The target is a bacterial holo-[acyl-carrier-protein] synthase.

Target sequence: MPIGLGVDIITISRMRDVLETGGKVFMDKVFTPWEQQRAETHPDRVAYLAMTFAAKEAIFKTFGIGWETGVQFKEIEVRDGEHGEPIPVLTGRFAELASGRDVSRVLLSLSYDGDYAVAVATLSK

Starting minibinder sequence: GYTLHFMFDDIVKVEEGTEAEVRASGERLRAEALRELAAGRGGSPESLKIYIFDDDTDEVSFLH

Predicted complex (target, then binder):
């Protein structure tokens, strides 16, 4: 049974602008090395990054994080599962927060179409 | 130092400085964005995203 739900949507053109303006600094603060490499093999690099960013935002929303604690975006890494499904891996302070709330599973679903990227996250004990 | 990333509608800005400098700038930009939203001139509350990163730790604070 889920105990948290979060959704985020971002336009792919917004992500493109963010990457151009923030450059390597933004990339390195937000995306893990694995995610950065994975983006280079995705059919649409910017769409992949937009979905991944939305996934991290959706997860932040499920925990209620954003106004009180200094976590890192890279403490959430979105990996590929066996069938290409997104698998979130939590580390560091995020992993501690999940443990403190007895969260045993975070599920993700990602999609993009046209200029929109969307991510949905659920938490369950 | 600290780095501010500001996003609102189709606007993206990046600023660097001390924590006090980037927080002051972020609060000013937030106030401007909120005025634009109240006036109905583009954007939505979800398009407003403001991040302040500690450049040494990569810890992030959300100002939006």
């Amino acid at each position: 049974m889920p105990i948290g739900l979060g959704v985020d949507i971002i336009t792919i053109s917004r992500m493109r602008d963010v990457l151009e303006t923030g450059g390597k600094v933004f990339m390195d603060k937000v995306f893990t090395p694995w995610e950065q490499q994975r983006a280079e093999t995705h059919p649409d690099r910017v769409a992949y990054l937009a979905m991944t960013f939305a996934a991290k935002e959706a997860i932040f929303k499920t925990f209620g994080i954003g106004w009180e604690t200094g976590v890192q975006f890279k403490e959430i890494e979105v990996r590929d599962g066996e069938h290409g499904e997104p698998i979130p891996v939590l580390t560091g302070r995020f992993a501690e927060l999940a443990s403190g709330r007895d969260v045993s599973r975070v599920l993700l679903s990602l999609s993009y179409d046209g200029d929109y990227a969307v991510a949905v996250a659920t938490l369950s004990k | 130092g600290y780095t501010l990333h500001f996003m609102f509608d189709d606007i993206v800005k990046v600023e660097e400085g001390t924590e006090a400098e980037v927080r002051a700038s972020g609060e000013r930009l937030r106030a401007e964005a909120l005025r634009e939203l109240a006036a109905g001139r583009g954007g939505s509350p979800e398009s407003l995203k403001i991040y302040i990163f500690d450049d040494d730790t990569d810890e992030v604070s959300f100002l939006h």

All structures and outcomes described here were predicted by a model, and none was measured experimentally.

## Candidate 1: G26A

G26, in the binder's first helix, had no persistent contact with the target. Replacing it with alanine left predicted binding unchanged, and the starting design remained the incumbent. The added methyl group made no lasting contact either.

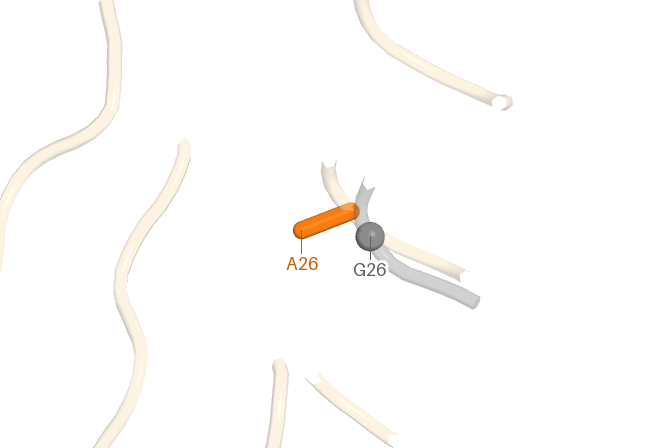
G26A, with no target residue near enough to draw; close-ups show the old side chain in gray, the new one in orange and target residues in blue. Each close-up shows one of several predicted models, with close polar atoms joined by dashes; a bond that most other predictions lack is treated as absent in the text.

## Candidate 2: Y51L and D58N

Y51, on the binder's third strand, packed against target F53, E57 and F73 and hydrogen-bonded to E57. D58, on the fourth strand, formed salt bridges with target K29 and K74 and touched Q72. With Y51L and D58N together, the candidate scored level with the incumbent and was not kept.

L51 retained the contacts with target F53 and F73, while N58 hydrogen-bonded to the target K29 backbone. Binder T3 and K49 also gained contacts, which may have offset the lost polar interactions.

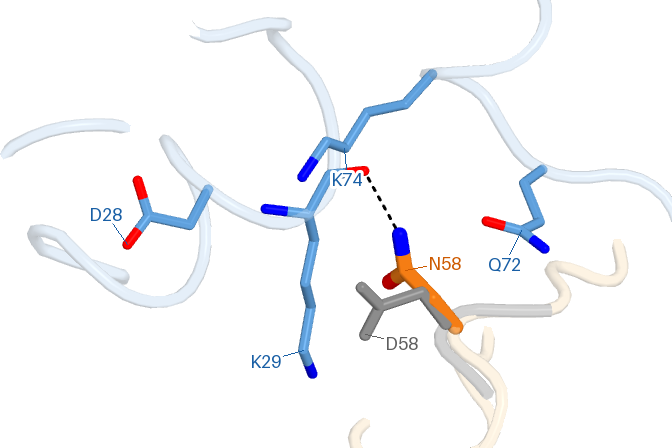
D58N beside target D28, K29, Q72 and K74.

## Candidate 3: D58R

This substitution reversed the charge of the binder aspartate that paired with target K29 and K74. The candidate was predicted to bind far more weakly, and the model could not place it reliably. An arginine between two lysines probably introduced repulsion, a cost that neutral asparagine had avoided.

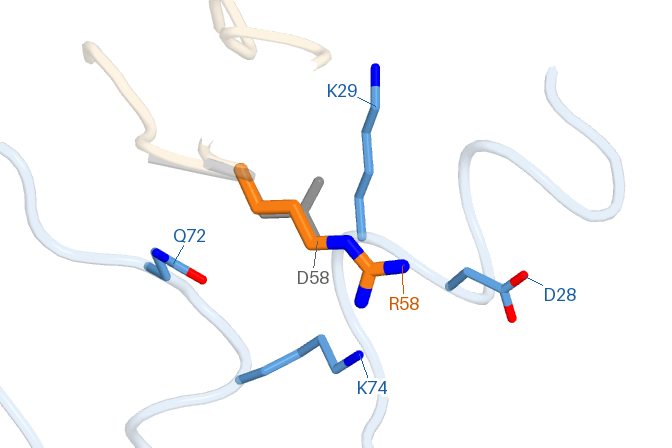
D58R with target D28, K29, Q72 and K74.

## Candidate 4: D10E

D10, in a binder loop, only grazed target D17. Lengthening it to glutamate made no appreciable difference to predicted binding, so the incumbent stayed. E10 found no steady partner, suggesting that this position lay at the margin of the interface.

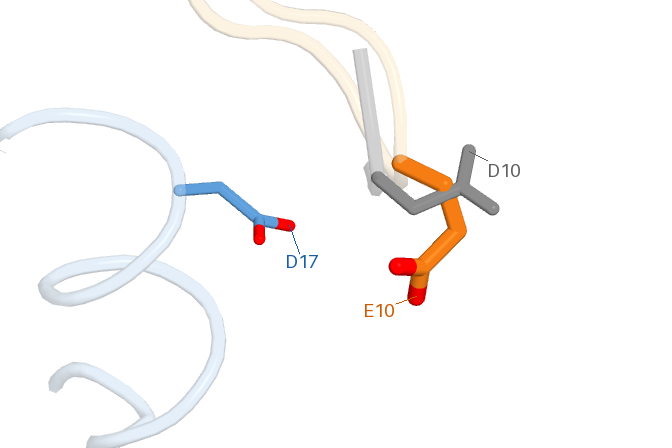
D10E near target D17.

## Candidate 5: F53Y

Binder F53, on the third strand, rested against target K29 and F73. Adding a hydroxyl to its ring was predicted to diminish binding. Y53 kept both contacts, and binder T3 reached target K29, but binder M7 lost target F26. The hydroxyl gained no hydrogen bond to the target and may have been costly to bury in largely nonpolar surroundings.

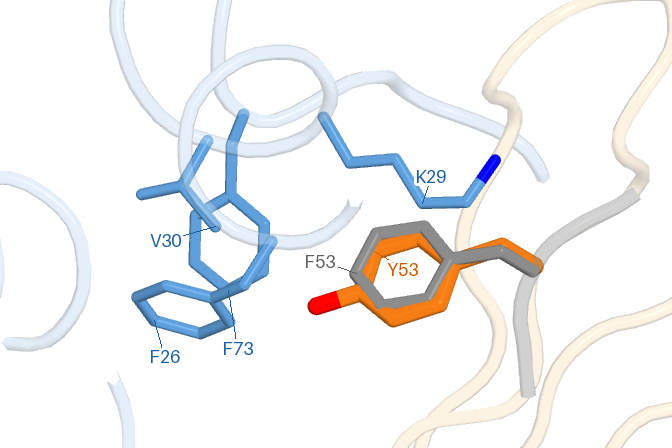
Binder F53Y among target F26, K29, V30 and F73.

## Candidate 6: D55W

D55, in the loop after the binder's third strand, formed a salt bridge with target K29. The tryptophan variant was expected to be a much weaker binder, and its position on the target was uncertain. The substitution removed a complementary charge and added a large ring that the loop may have had no room for.

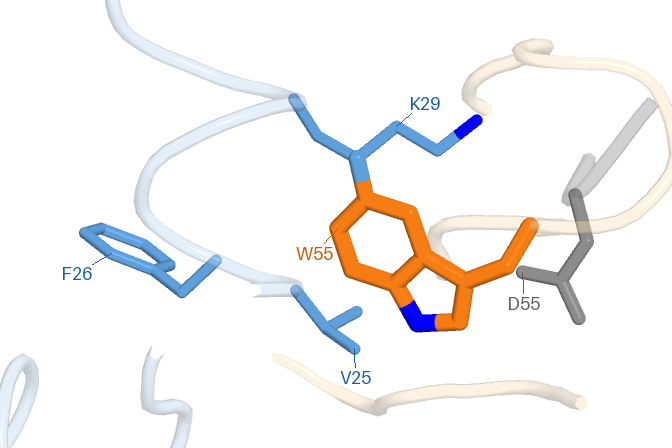
D55W next to target V25, F26 and K29.

## Candidate 7: T3H

T3, on the binder's first strand, made no consistent contact with the target. With histidine there, predicted binding improved, and this candidate became the incumbent. H3 packed against V25 on a target helix. Its ring probably reached a nonpolar surface that the shorter threonine had left uncovered.

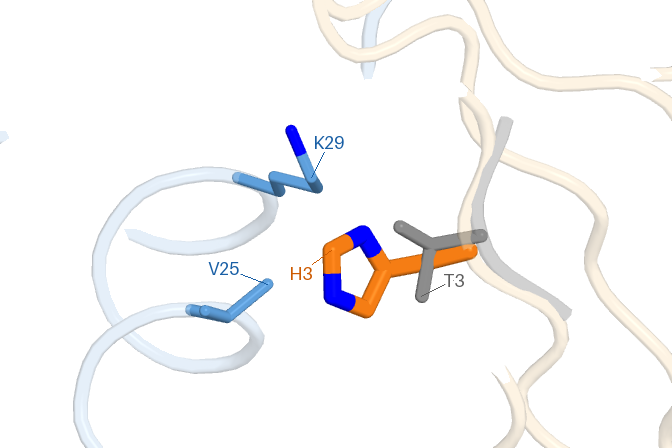
T3H with target V25 and K29.

## Candidate 8: E59L

E59, on the binder's fourth strand, lay against G70 in a target loop. The leucine variant scored below the incumbent. L59 touched target G70 and Q72, but binder D55 exchanged its salt bridge to target K29 for a backbone hydrogen bond, and binder T57 lost a backbone hydrogen bond to target Q72. Leucine may have nudged the neighboring loop, although these shifts did not establish a cause.

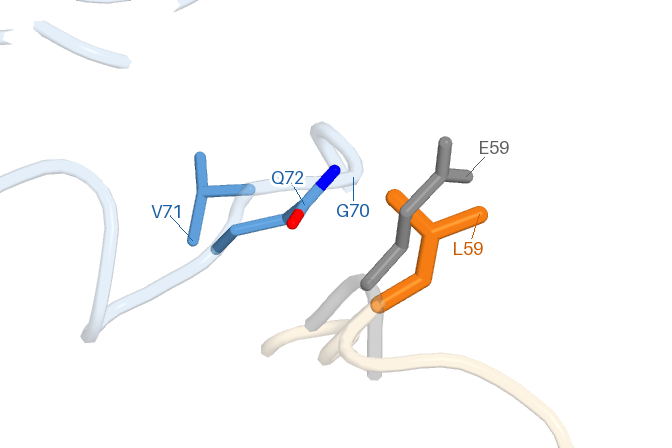
E59L alongside target G70, V71 and Q72.

## Candidate 9: I11E and K49R

I11, on the binder's second strand, had no stable target contact, while K49, on the third, formed salt bridges with target D8 and E57. Together, I11E and K49R were predicted to boost binding, and both were carried forward.

E11 stayed clear of the target. R49 kept the bridge to target D8, hydrogen-bonded to the I9 backbone and packed on I10, despite the like charge of target R14 nearby. Arginine's broad guanidinium group can serve several partners at once, which offered a plausible explanation, but neither substitution was tested alone.

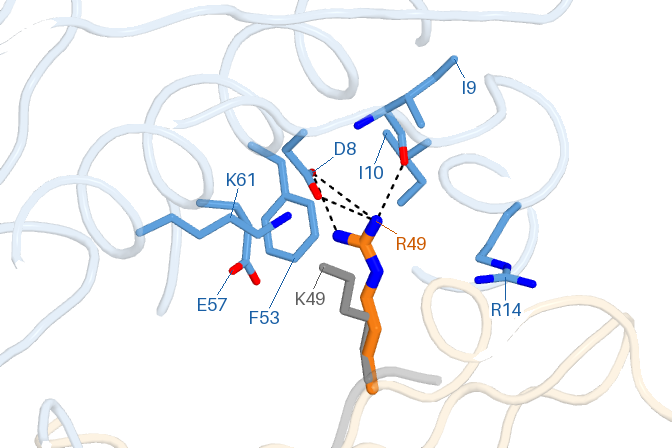
K49R amid target D8, I9, I10, R14, F53, E57 and K61.

## Candidate 10: F53R

In the incumbent, binder F53 packed against target K29, V30 and F73. Substituting arginine sharply reduced predicted binding and left no dependable model of the complex. A positive charge probably suited neither the nonpolar patch nor the adjacent lysine. As with tyrosine, added polarity appeared to be unwelcome here.

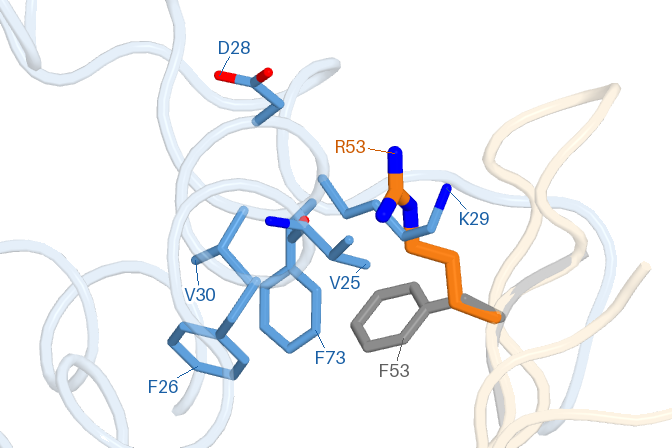
Binder F53R laid onto the earlier design's pose, with target V25, F26, D28, K29, V30 and F73.

## Candidate 11: E59A

Binder E59, which touched target G70, was trimmed to alanine. The candidate scored about the same as the incumbent and was set aside. A59 still met G70, so the carboxylate seemed dispensable. The earlier penalty for leucine therefore more likely came from its branched, nonpolar bulk than from the loss of charge.

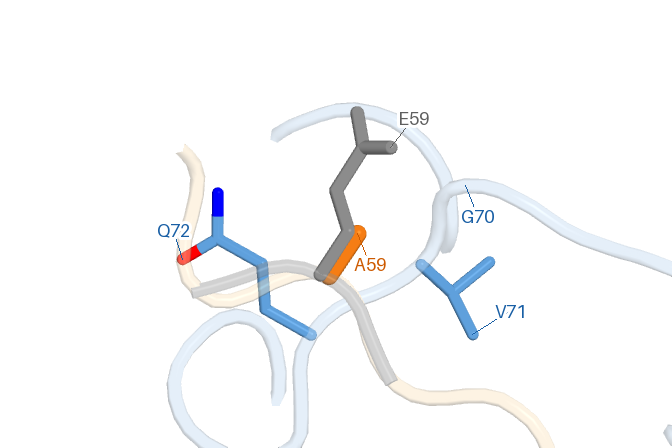
E59A beside target G70, V71 and Q72.

## Candidate 12: Y51F

This substitution removed the hydroxyl through which binder Y51 hydrogen-bonded to target E57, leaving the ring that packed on target F53, E57 and F73. The candidate was predicted to bind more weakly. F51 preserved the packing but lost the hydrogen bond.

The hydroxyl apparently helped when a ring sat against the glutamate. It was not an absolute requirement, since leucine, which did not touch E57, had been tolerated alongside D58N.

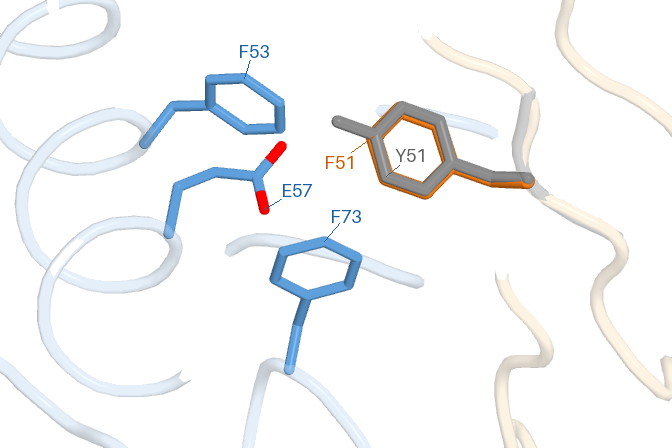
Y51F against target F53, E57 and F73.

## Candidate 13: R49T

Binder R49 engaged target D8, the I9 backbone and I10. The threonine variant scored far below the incumbent, and the model settled on no convincing binding arrangement. Short and uncharged, threonine probably could neither reach these partners nor complement the acidic residues around them.

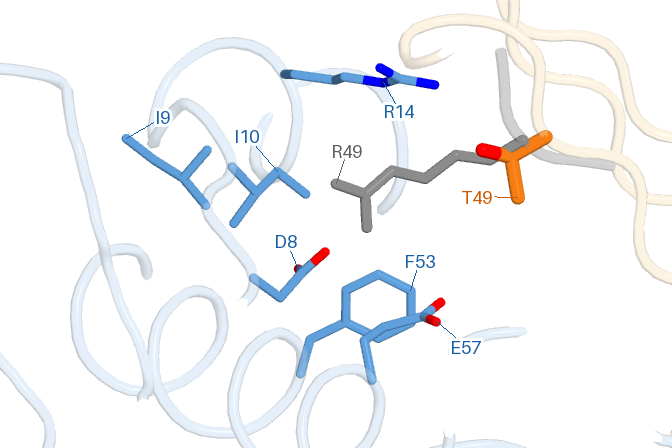
R49T with target D8, I9, I10, R14, F53 and E57.

## Candidate 14: R49H and F62I

R49H replaced the binder arginine bound to target D8, I9 and I10, while F62I replaced a fourth-strand ring that packed on target F60 and F73. The pair was predicted to diminish binding greatly.

H49 only brushed target R14, F53 and E57. I62 kept target F60 but touched V71 instead of F73. Losing the long cation fitted the threonine result, although the smaller side chain at binder position 62 could also have contributed.

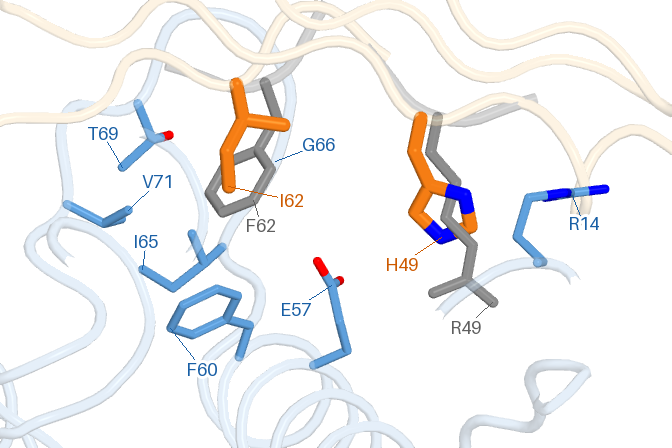
F62I and R49H with target R14, E57, F60, I65, G66, T69 and V71.

## Candidate 15: D54F

D54, at the end of the binder's third strand, made only glancing contact with target K29. Predicted binding was essentially unchanged with phenylalanine, and the incumbent was retained. F54 engaged K29 only through a backbone hydrogen bond, so the ring seemed to add nothing.

Binder D55 and T57 lost the same interactions as with E59L, this time without a penalty. Those losses alone were therefore unlikely to explain the leucine result.

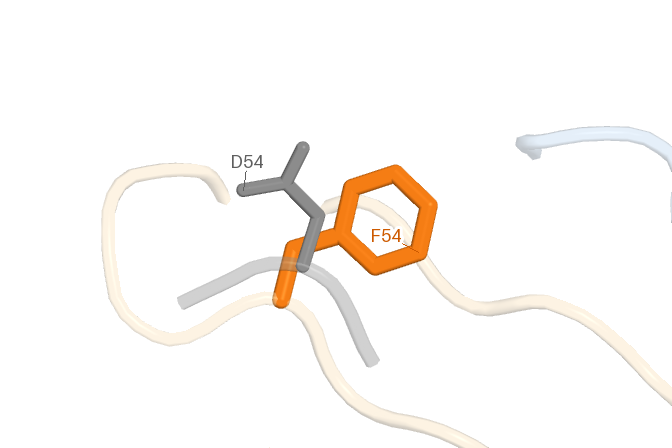
D54F, with no target residue close enough to be drawn.

## Candidate 16: M7Y and S47Y

M7, on the binder's first strand, packed against target R14, V18 and F26, and loop residue S47 made a backbone hydrogen bond with target R14. With tyrosine at both positions, the candidate was expected to be a far weaker binder.

Y47 kept the hydrogen bond, but Y7 lost target F26 and binder H3 lost target V25. A rigid ring may have fitted less well than flexible methionine, though the effects of the two substitutions could not be separated.

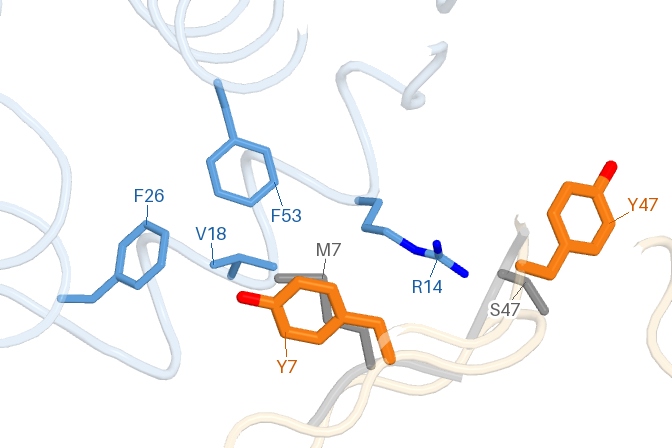
M7Y and S47Y near target R14, V18, F26 and F53.

## Candidate 17: Y51T

Binder Y51, which contacted target F53, E57 and F73, was shortened to threonine. Predicted binding fell steeply. T51 barely reached target F73, and its hydroxyl made no bond to E57. Leucine and phenylalanine had both maintained contact with the two target rings, so filling this space appeared to matter more than the hydrogen bond.

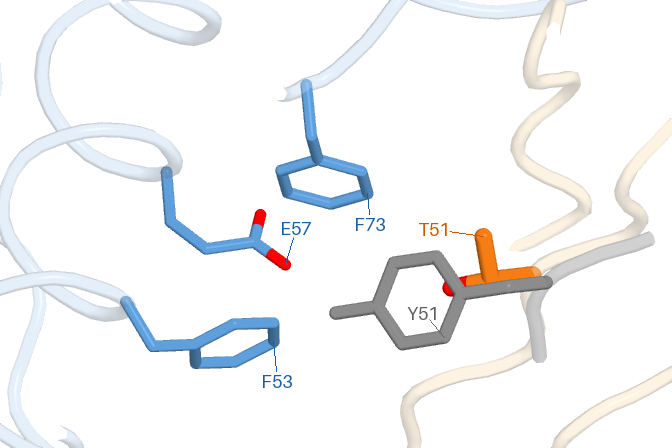
Y51T with target F53, E57 and F73.

## Candidate 18: H5F

H5, on the binder's first strand, packed against target F26. The phenylalanine variant was predicted to bind more tightly and became the incumbent. F5 covered target G22, V25 and F26, while binder H3 gained contact with target K29 and binder D58 lost Q72. The larger, less polar ring probably suited this hydrophobic helix face, where G22's lack of a side chain left room.

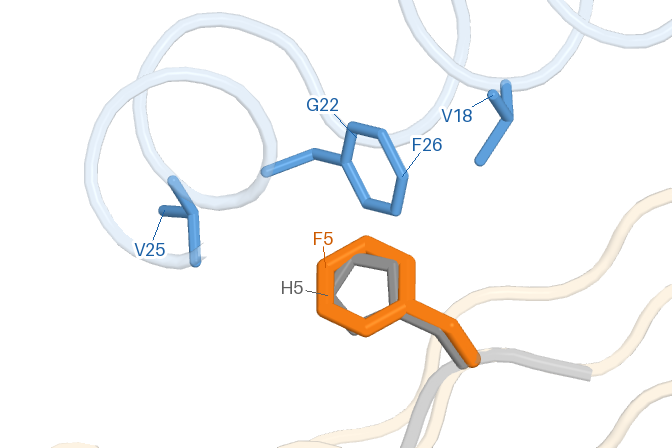
H5F against target V18, G22, V25 and F26.

## Candidate 19: D58N

Binder D58 still formed salt bridges with target K29 and K74. Changed to asparagine on its own, it left predicted binding about the same, and the substitution was not kept. N58 hydrogen-bonded to the target K29 backbone and packed against K29 and Q72. These contacts apparently compensated for the salt bridges, so a negative charge seemed optional here even though arginine had been strongly disfavored.

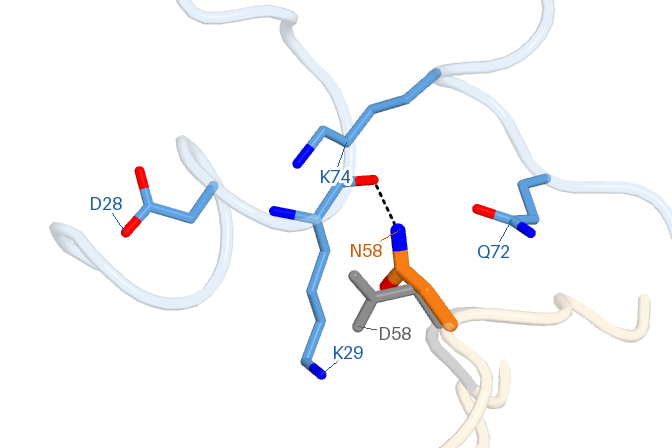
D58N among target D28, K29, Q72 and K74.

## The final design

The best design was candidate 18, which carried T3H, H5F, I11E and K49R. It scored far above the starting design, and its interface was modelled with confidence.

Final sequence: GYHLFFMFDDEVKVEEGTEAEVRASGERLRAEALRELAAGRGGSPESLRIYIFDDDTDEVSFLH

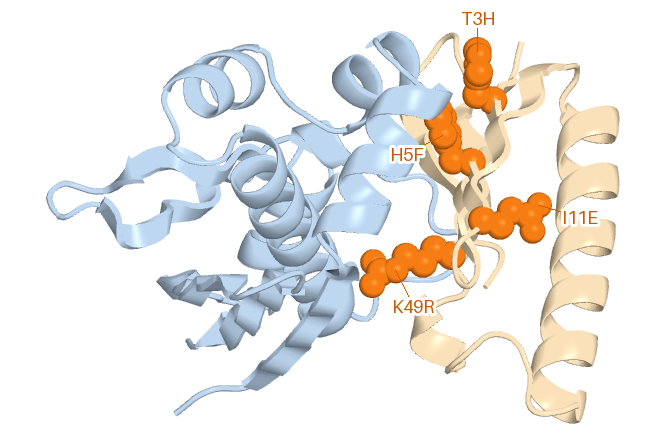
The final complex, with the target in pale blue, the binder in pale orange and side chains that differ from the start as orange spheres.

## What the predictions favored

Along the target's helical surface, the predictions favored rings on the binder's first strand: histidine at position 3 against target V25 and K29, and phenylalanine at 5 over target G22, V25 and F26. Binder M7 extended this packing to target R14 and V18. Binder V12 and V14 covered target T21, and V60 paired with the target V71 backbone, but these three valines were never varied.

On the third strand, the predictions favored a long cation at binder position 49 facing target D8 and E57, with arginine in the best design. Position 51 called for enough bulk to reach target F53 and F73, with tyrosine preferred over phenylalanine, probably for its bond to E57. Binder position 53 did best as phenylalanine. Near target K29 and K74, the predictions supported aspartate at binder position 55 and either aspartate or asparagine at 58.

They disfavored threonine at binder positions 49 and 51, added polarity at 53, tryptophan at 55, arginine at 58 and leucine at 59. The paired substitutions M7Y with S47Y and R49H with F62I also carried large predicted penalties, so the evidence favored leaving M7 and F62 in place until each has been tested alone.